# Substitutions in an antibody Fv against a stress-response A/B barrel protein

The target is a bacterial stress-response A/B barrel domain-containing protein.

Target sequence: MTHNVFFWLKDNQNIKLFESEAIKLTLIDSVDRGTLGKTALTPEREVTDKSFTYHLSLSFSNIDAHNAYQDDSIHKDFVSKCKDMWERVIVYDTEDII

Starting Fv, numbered sequentially along each chain: VH: QVQLVQSGAEVKKPGASVKVSCKAFGYTFTNYLMHWVRQAPGQGLEWVGWILMSKGRTRYAQKFQGRVTMTRDTSISTAYMELSRLRSDDTAVYYCARQSLIEDDGDYSWGQGTMVTVSS VL: DIQMTQSPSSVSASVGDRVTIACQASQYTPGPLNWYQQRPGKAPQLLIYADTNLASGVPSRFSGSGSGTDFTLTINSLQPEDFATYYCQQAGIDSTTFGGGTKLEIK

Every structure and binding effect described here is predicted by computation rather than measured.

## Trial 1. Heavy-chain Ile102Val

Heavy-chain Ile102Val, in CDR-H3, leaves predicted affinity about level with the starting design, which remains the reference (the best design so far). Both side chains rest against target Ser73 and Ile74, so the extra carbon of isoleucine appears dispensable.

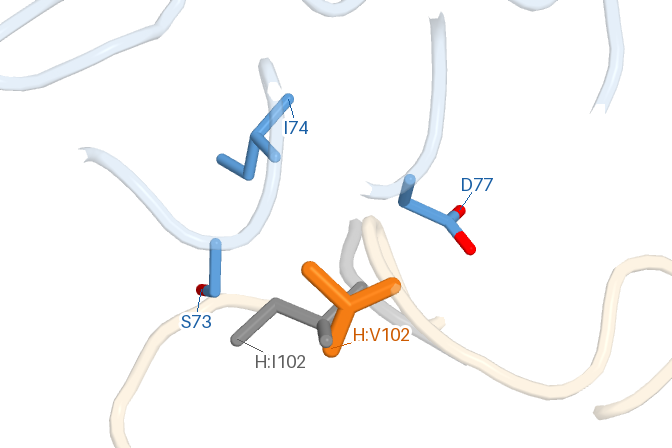
Heavy-chain Ile102Val, with the old side chain in gray, the new one in orange, and target Ser73, Ile74 and Asp77 in blue. These views use one predicted model apiece and draw its polar contacts as dashes; the text follows the consensus of the predictions, so the two can differ.

## Trial 2. Heavy-chain Leu101Thr and light-chain Ile93Phe

With heavy-chain Leu101Thr in CDR-H3 and light-chain Ile93Phe in CDR-L3, predicted affinity decreases sharply. In the reference, the leucine contacts target Lys24, Leu27 and Ile74, and the isoleucine contacts target Ile23 and Leu27. The variant cannot be placed reliably and is discarded. Threonine may be too small and polar for this hydrophobic patch, or phenylalanine too bulky, but their effects are not separated.

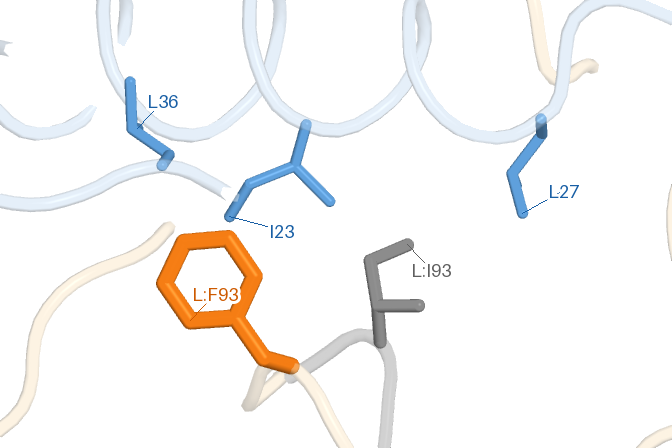
Light-chain Ile93Phe, with the variant overlaid on the earlier pose, near target Ile23, Leu27 and Leu36.

## Trial 3. Light-chain Gly31Ala, Pro32Phe and Leu33Phe

The light-chain CDR-L1 substitutions Gly31Ala, Pro32Phe and Leu33Phe are together computed to be favorable, and all three enter the reference. Ala31 keeps the glycine's backbone hydrogen bond to target Lys16 but loses the one to target Glu19. Where proline met only target Ser20, Phe32 also covers target Lys16 and Leu17. Phe33 grazes target Lys16, whereas the leucine had no persistent contact.

Elsewhere, light-chain Pro30 gains contact with target Glu19 and Ile23, and heavy-chain Arg57 with target Leu27. Heavy-chain Leu33 and Leu101 lose target Leu27 and Lys24, respectively, and light-chain Thr29 loses its backbone bond to target Lys16. The gain may reflect a resettling of the loop and cannot be assigned to one substitution.

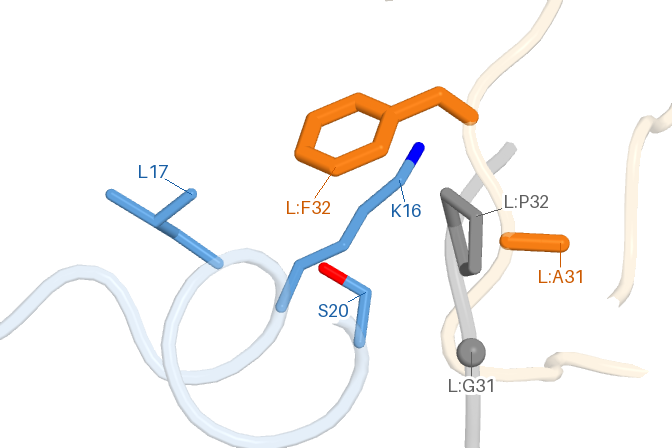
Light-chain Pro32Phe and Gly31Ala beside target Lys16, Leu17 and Ser20.

## Trial 4. Light-chain Ile93Arg

Light-chain Ile93Arg is predicted to destabilize the complex strongly and is not retained. Arginine still lies against target Ile23 and Leu27, while heavy-chain Arg57 loses its contact with target Leu27. The likely cost is a charge held against nonpolar side chains, which cannot replace the water it gives up.

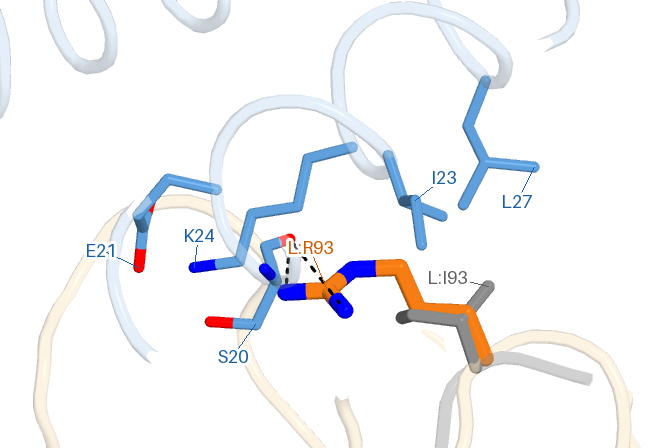
Light-chain Ile93Arg with target Ser20, Glu21, Ile23, Lys24 and Leu27.

## Trial 5. Heavy-chain Ser54Tyr and Ile102Leu, light-chain Ala31Tyr

Combining heavy-chain Ser54Tyr and Ile102Leu with light-chain Ala31Tyr is computed to be unfavorable, so the reference stands. In CDR-H2, Tyr54 trades the serine's hydrogen bond to target Asp29 for simple packing. Heavy-chain Leu102 touches target Ser73 as well as Ile74. Light-chain Tyr31 keeps the backbone bond to target Lys16 and reaches target Ile23, while light-chain Ile93 gains target Lys24. The lost hydrogen bond may outweigh the added packing, although any of the substitutions could be responsible.

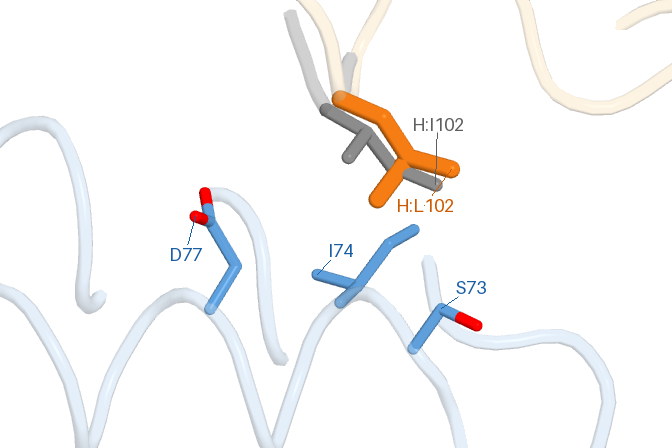
Heavy-chain Ile102Leu next to target Ser73, Ile74 and Asp77.

## Trial 6. Light-chain Phe32Asn

Light-chain Phe32Asn is computed to be roughly neutral, and phenylalanine stays. Its packing against target Lys16, Leu17 and Ser20 gives way to glancing contact with Lys16 and Ser20, and heavy-chain Arg57 loses target Leu27. These losses cost little, suggesting that the aromatic ring is not essential to the gain in trial 3.

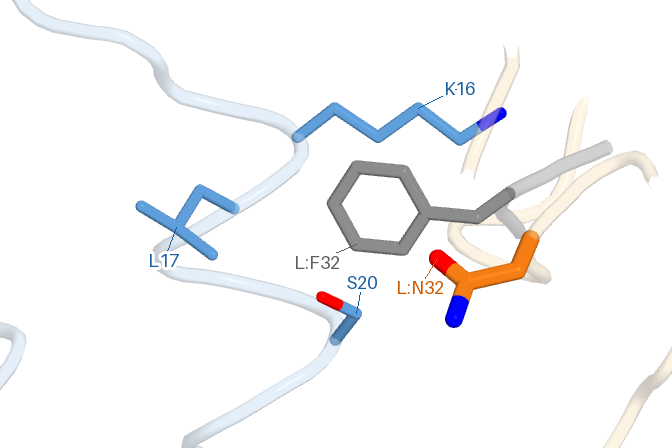
Light-chain Phe32Asn beside target Lys16, Leu17 and Ser20.

## Trial 7. Light-chain Phe32Glu, Asp51Tyr and Ile93Leu

When light-chain Phe32Glu, Asp51Tyr and Ile93Leu are made together, predicted affinity decreases greatly, and none is kept. No dependable binding geometry emerges. The substitutions remove the salt bridge from CDR-L2 Asp51 to target Lys16, put a charge where the ring met target Leu17, and alter the branching against target Ile23 and Leu27. Each is a plausible contributor.

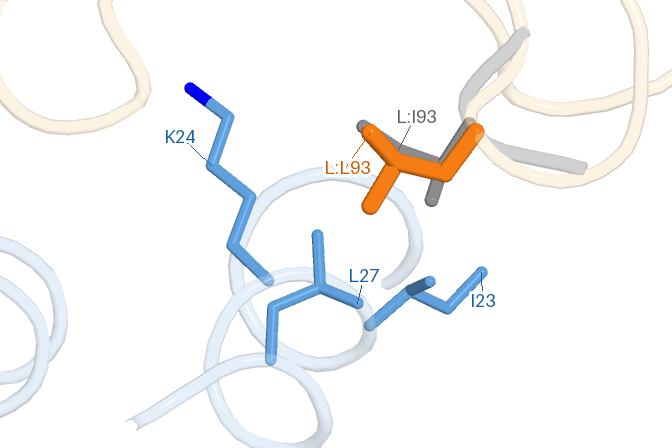
Light-chain Ile93Leu, with the variant overlaid on the earlier pose, near target Ile23, Lys24 and Leu27.

## Trial 8. Heavy-chain Gly106Tyr

Heavy-chain Gly106Tyr, in CDR-H3, is predicted to stabilize the complex and joins the reference. Glycine makes no lasting contact, whereas tyrosine lies against target Leu17 and Ser20 and hydrogen-bonds to target Glu21. Heavy-chain Glu103 also gains a backbone hydrogen bond to target Lys81. The benefit could come from these contacts, or from restraining the loop by replacing a flexible glycine.

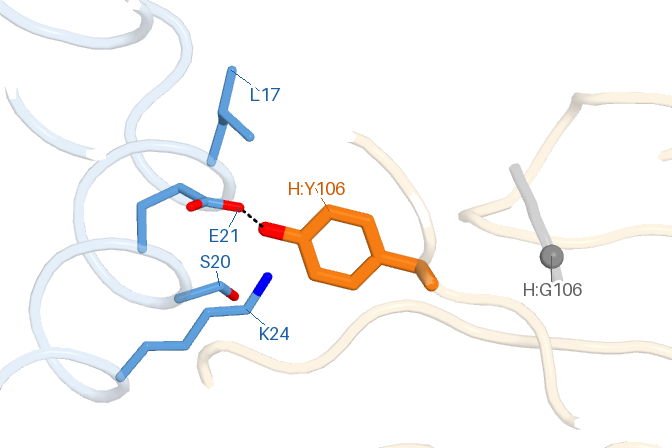
Heavy-chain Gly106Tyr, with the old binder overlaid on the new pose, near target Leu17, Ser20, Glu21 and Lys24.

## Trial 9. Heavy-chain Leu52Asn

Heavy-chain Leu52Asn, in CDR-H2, decreases predicted affinity and is dropped. Leucine sits against target Leu27, while asparagine hydrogen-bonds to that residue's backbone. The new bond apparently does not repay the lost hydrophobic contact and the cost of taking an amide out of water.

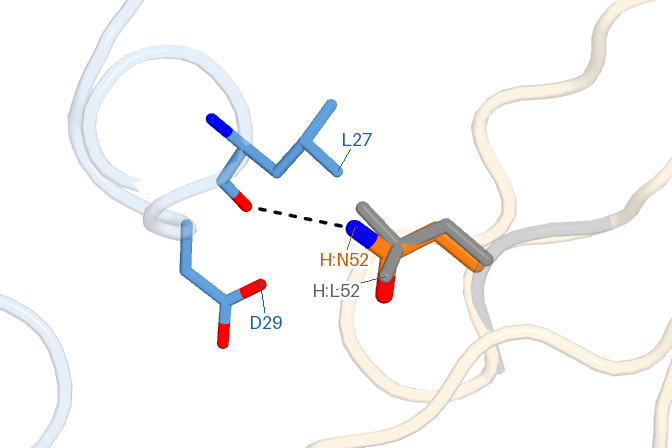
Heavy-chain Leu52Asn with target Leu27 and Asp29.

## Trial 10. Light-chain Ile93Ser

Light-chain Ile93Ser is computed to be unfavorable, leaving the reference unchanged. Isoleucine fits against target Ile23, Lys24 and Leu27, but serine only brushes the first two. Together with the arginine result, this suggests that the site needs nonpolar bulk, which a short polar side chain cannot supply.

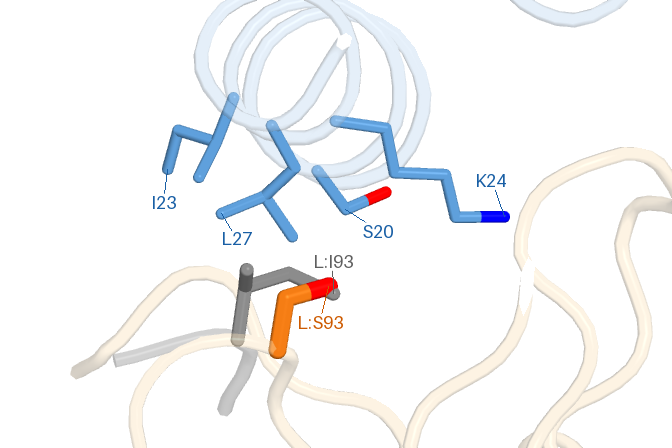
Light-chain Ile93Ser near target Ser20, Ile23, Lys24 and Leu27.

## Trial 11. Heavy-chain Tyr106Phe, light-chain Ala31Val and Phe32Gly

Heavy-chain Tyr106Phe with light-chain Ala31Val and Phe32Gly is predicted to destabilize the complex severely, and the set is discarded. Lacking the hydroxyl, heavy-chain Phe106 loses the bond to target Glu21, and it also leaves target Leu17 and Ser20. Light-chain Val31 keeps its backbone bond and adds target Ser20, but light-chain Gly32 gives up target Leu17 and only skims Lys16.

The salt bridge from light-chain Asp51 to target Lys16 also disappears, while light-chain Tyr28 gains contact with that lysine and heavy-chain Ile102 with target Ser73. Glycine may loosen CDR-L1, but no single cause is isolated.

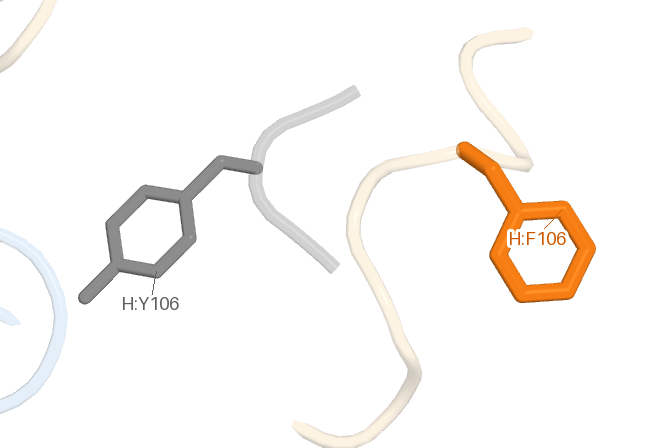
Heavy-chain Tyr106Phe, with the old binder overlaid on the new pose and no target residue near enough to draw.

## Trial 12. Heavy-chain Arg57Tyr

With heavy-chain Arg57Tyr in CDR-H2, predicted affinity decreases, so arginine remains. It hydrogen-bonds to the backbone of target Thr26 and Val31, whereas tyrosine finds no consistent partner. Light-chain Pro30 also loses target Ile23. A rigid, neutral ring may suit this stretch of backbone less well than a flexible, positively charged side chain.

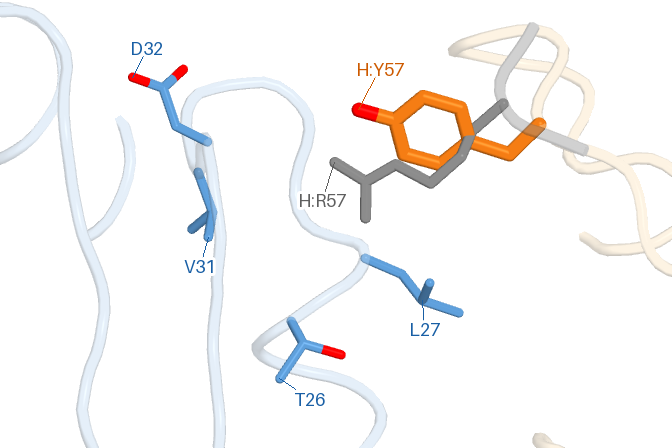
Heavy-chain Arg57Tyr beside target Thr26, Leu27, Val31 and Asp32.

## Trial 13. Heavy-chain Arg57Lys

Heavy-chain Arg57Lys leaves predicted affinity essentially unchanged and is not adopted. Lysine loses the hydrogen bonds to the backbone of target Thr26 and Val31, making only marginal contact with target Thr26 and Leu27. Those bonds therefore seem dispensable, and charge or flexibility may better explain the difference from tyrosine.

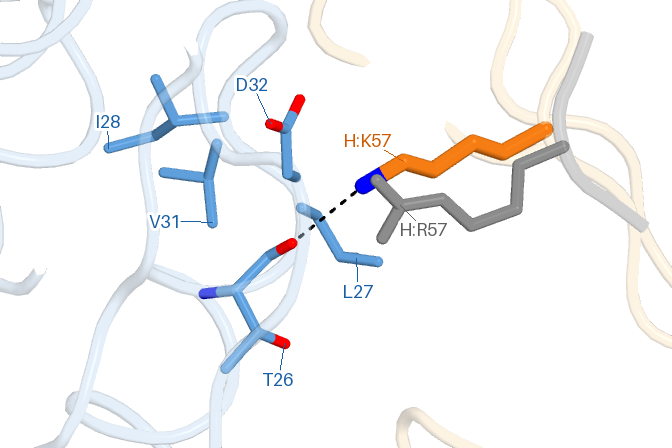
Heavy-chain Arg57Lys with target Thr26, Leu27, Ile28, Val31 and Asp32.

## Trial 14. Heavy-chain Arg57Lys and Leu101Lys

Pairing heavy-chain Arg57Lys with Leu101Lys is computed to be highly unfavorable, and the reference holds. The variant's placement on the target is uncertain. Because Arg57Lys alone is neutral against the same reference, Leu101Lys is the probable cause. It puts a positive charge where leucine meets the hydrophobic target residues Leu27 and Ile74, next to the like charge of target Lys24.

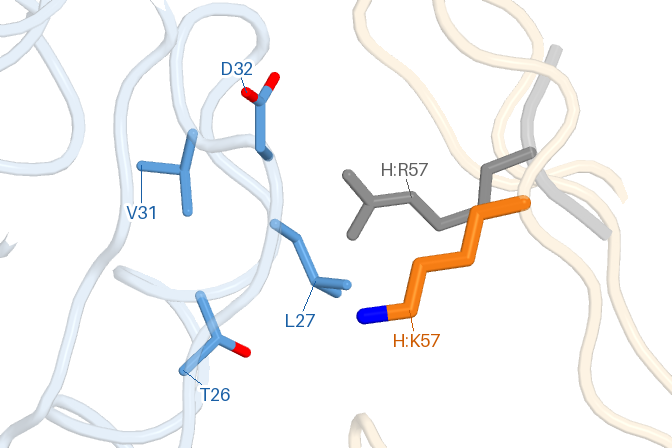
Heavy-chain Arg57Lys near target Thr26, Leu27, Val31 and Asp32.

## Trial 15. Heavy-chain Ile102Val and light-chain Asp94Leu

With heavy-chain Ile102Val and light-chain Asp94Leu, predicted affinity increases, and both are carried forward. Valine keeps target Ile74 and adds target Asp77. In CDR-L3, leucine reaches target Ile23, whereas aspartate had no stable contact. Heavy-chain Asn31 also gains target Ile74, and light-chain Ile93 gains target Ser20. Wider hydrophobic coverage of target Ile23 is a plausible explanation, given the neutral result for Ile102Val in trial 1. That result comes from a different background, however, and Asp94Leu is not tested alone.

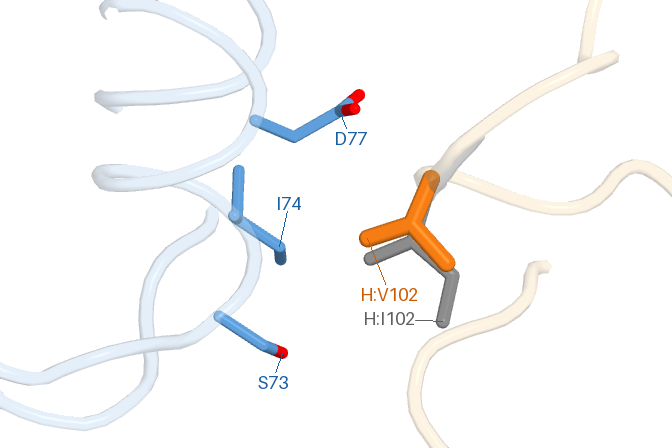
Heavy-chain Ile102Val beside target Ser73, Ile74 and Asp77.

## Trial 16. Heavy-chain Tyr106Arg

Heavy-chain Tyr106Arg has little predicted effect on the stability of the complex, and tyrosine is kept. Arginine maintains none of the contacts with target Leu17, Ser20 and Glu21, and light-chain Pro30 and Ile93 both lose target Ser20. However, heavy-chain Asp105 no longer sits near the like charge of target Asp77. Reduced repulsion may offset the losses, or much of the benefit at this position may come simply from replacing glycine.

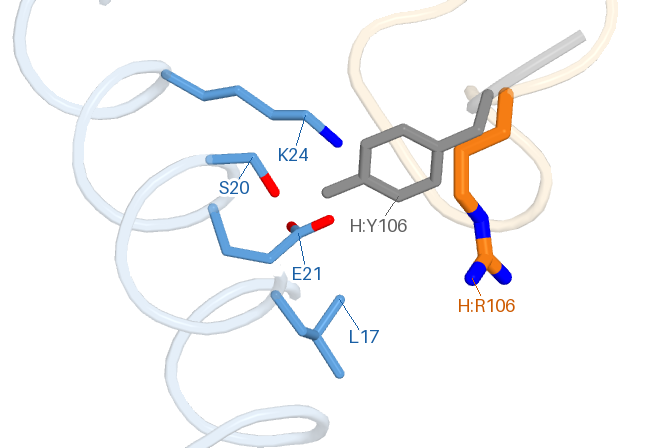
Heavy-chain Tyr106Arg with target Leu17, Ser20, Glu21 and Lys24.

## Trial 17. Heavy-chain Leu101Arg, light-chain Ala31Lys and Phe32Tyr

Heavy-chain Leu101Arg with light-chain Ala31Lys and Phe32Tyr is predicted to destabilize the complex greatly, and none is retained. The variant has no reliably modelled interface. Arginine replaces the leucine that meets target Lys24, Leu27 and Ile74, lysine adds positive charge near target Lys16, and tyrosine adds a hydroxyl near target Leu17. The result matches the other variants that remove heavy-chain Leu101, though the light-chain substitutions may contribute.

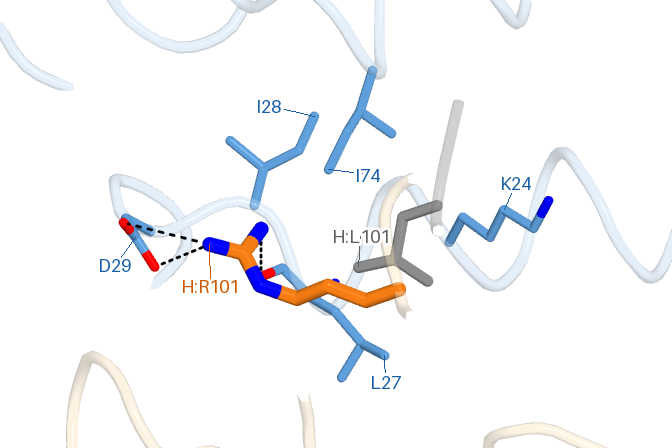
Heavy-chain Leu101Arg near target Lys24, Leu27, Ile28, Asp29 and Ile74.

## Final design and target preferences

The best design is that of trial 15, with predicted affinity far above the start and a confidently modelled interface. It carries heavy-chain Ile102Val and Gly106Tyr, and light-chain Gly31Ala, Pro32Phe, Leu33Phe and Asp94Leu.

Final Fv: VH: QVQLVQSGAEVKKPGASVKVSCKAFGYTFTNYLMHWVRQAPGQGLEWVGWILMSKGRTRYAQKFQGRVTMTRDTSISTAYMELSRLRSDDTAVYYCARQSLVEDDYDYSWGQGTMVTVSS VL: DIQMTQSPSSVSASVGDRVTIACQASQYTPAFFNWYQQRPGKAPQLLIYADTNLASGVPSRFSGSGSGTDFTLTINSLQPEDFATYYCQQAGILSTTFGGGTKLEIK

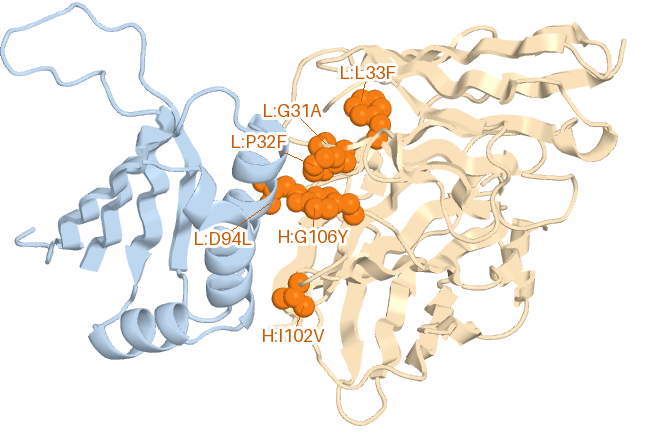
The final complex, with the target in pale blue, the binder in pale orange and side chains that differ from the start as orange spheres.

The predictions favor a hydrophobic center over the helical target residues Ile23, Leu27 and Ile74. Aliphatic side chains at heavy-chain Leu52 and Leu101 and light-chain Ile93 appear to carry it, supported by heavy-chain Leu33, Trp50 and Val102 and light-chain Leu94.

Around this center, the favored design supplies polar partners. Target Lys16 forms a salt bridge with light-chain Asp51 and a hydrogen bond with the backbone of light-chain Ala31. Heavy-chain Asp105 pairs with target Lys24 and Lys81, and heavy-chain Ser54 hydrogen-bonds to target Asp29, although none of these pairings is tested alone. Other positions allow some choice: arginine or lysine at heavy-chain 57, tyrosine or arginine at heavy-chain 106, and phenylalanine or asparagine at light-chain 32.

The predictions disfavor tyrosine at heavy-chain 57 and glycine at heavy-chain 106. Above all, they argue against polar or charged side chains at heavy-chain 52 and 101 and light-chain 93, even when the replacement keeps its contacts or adds a hydrogen bond.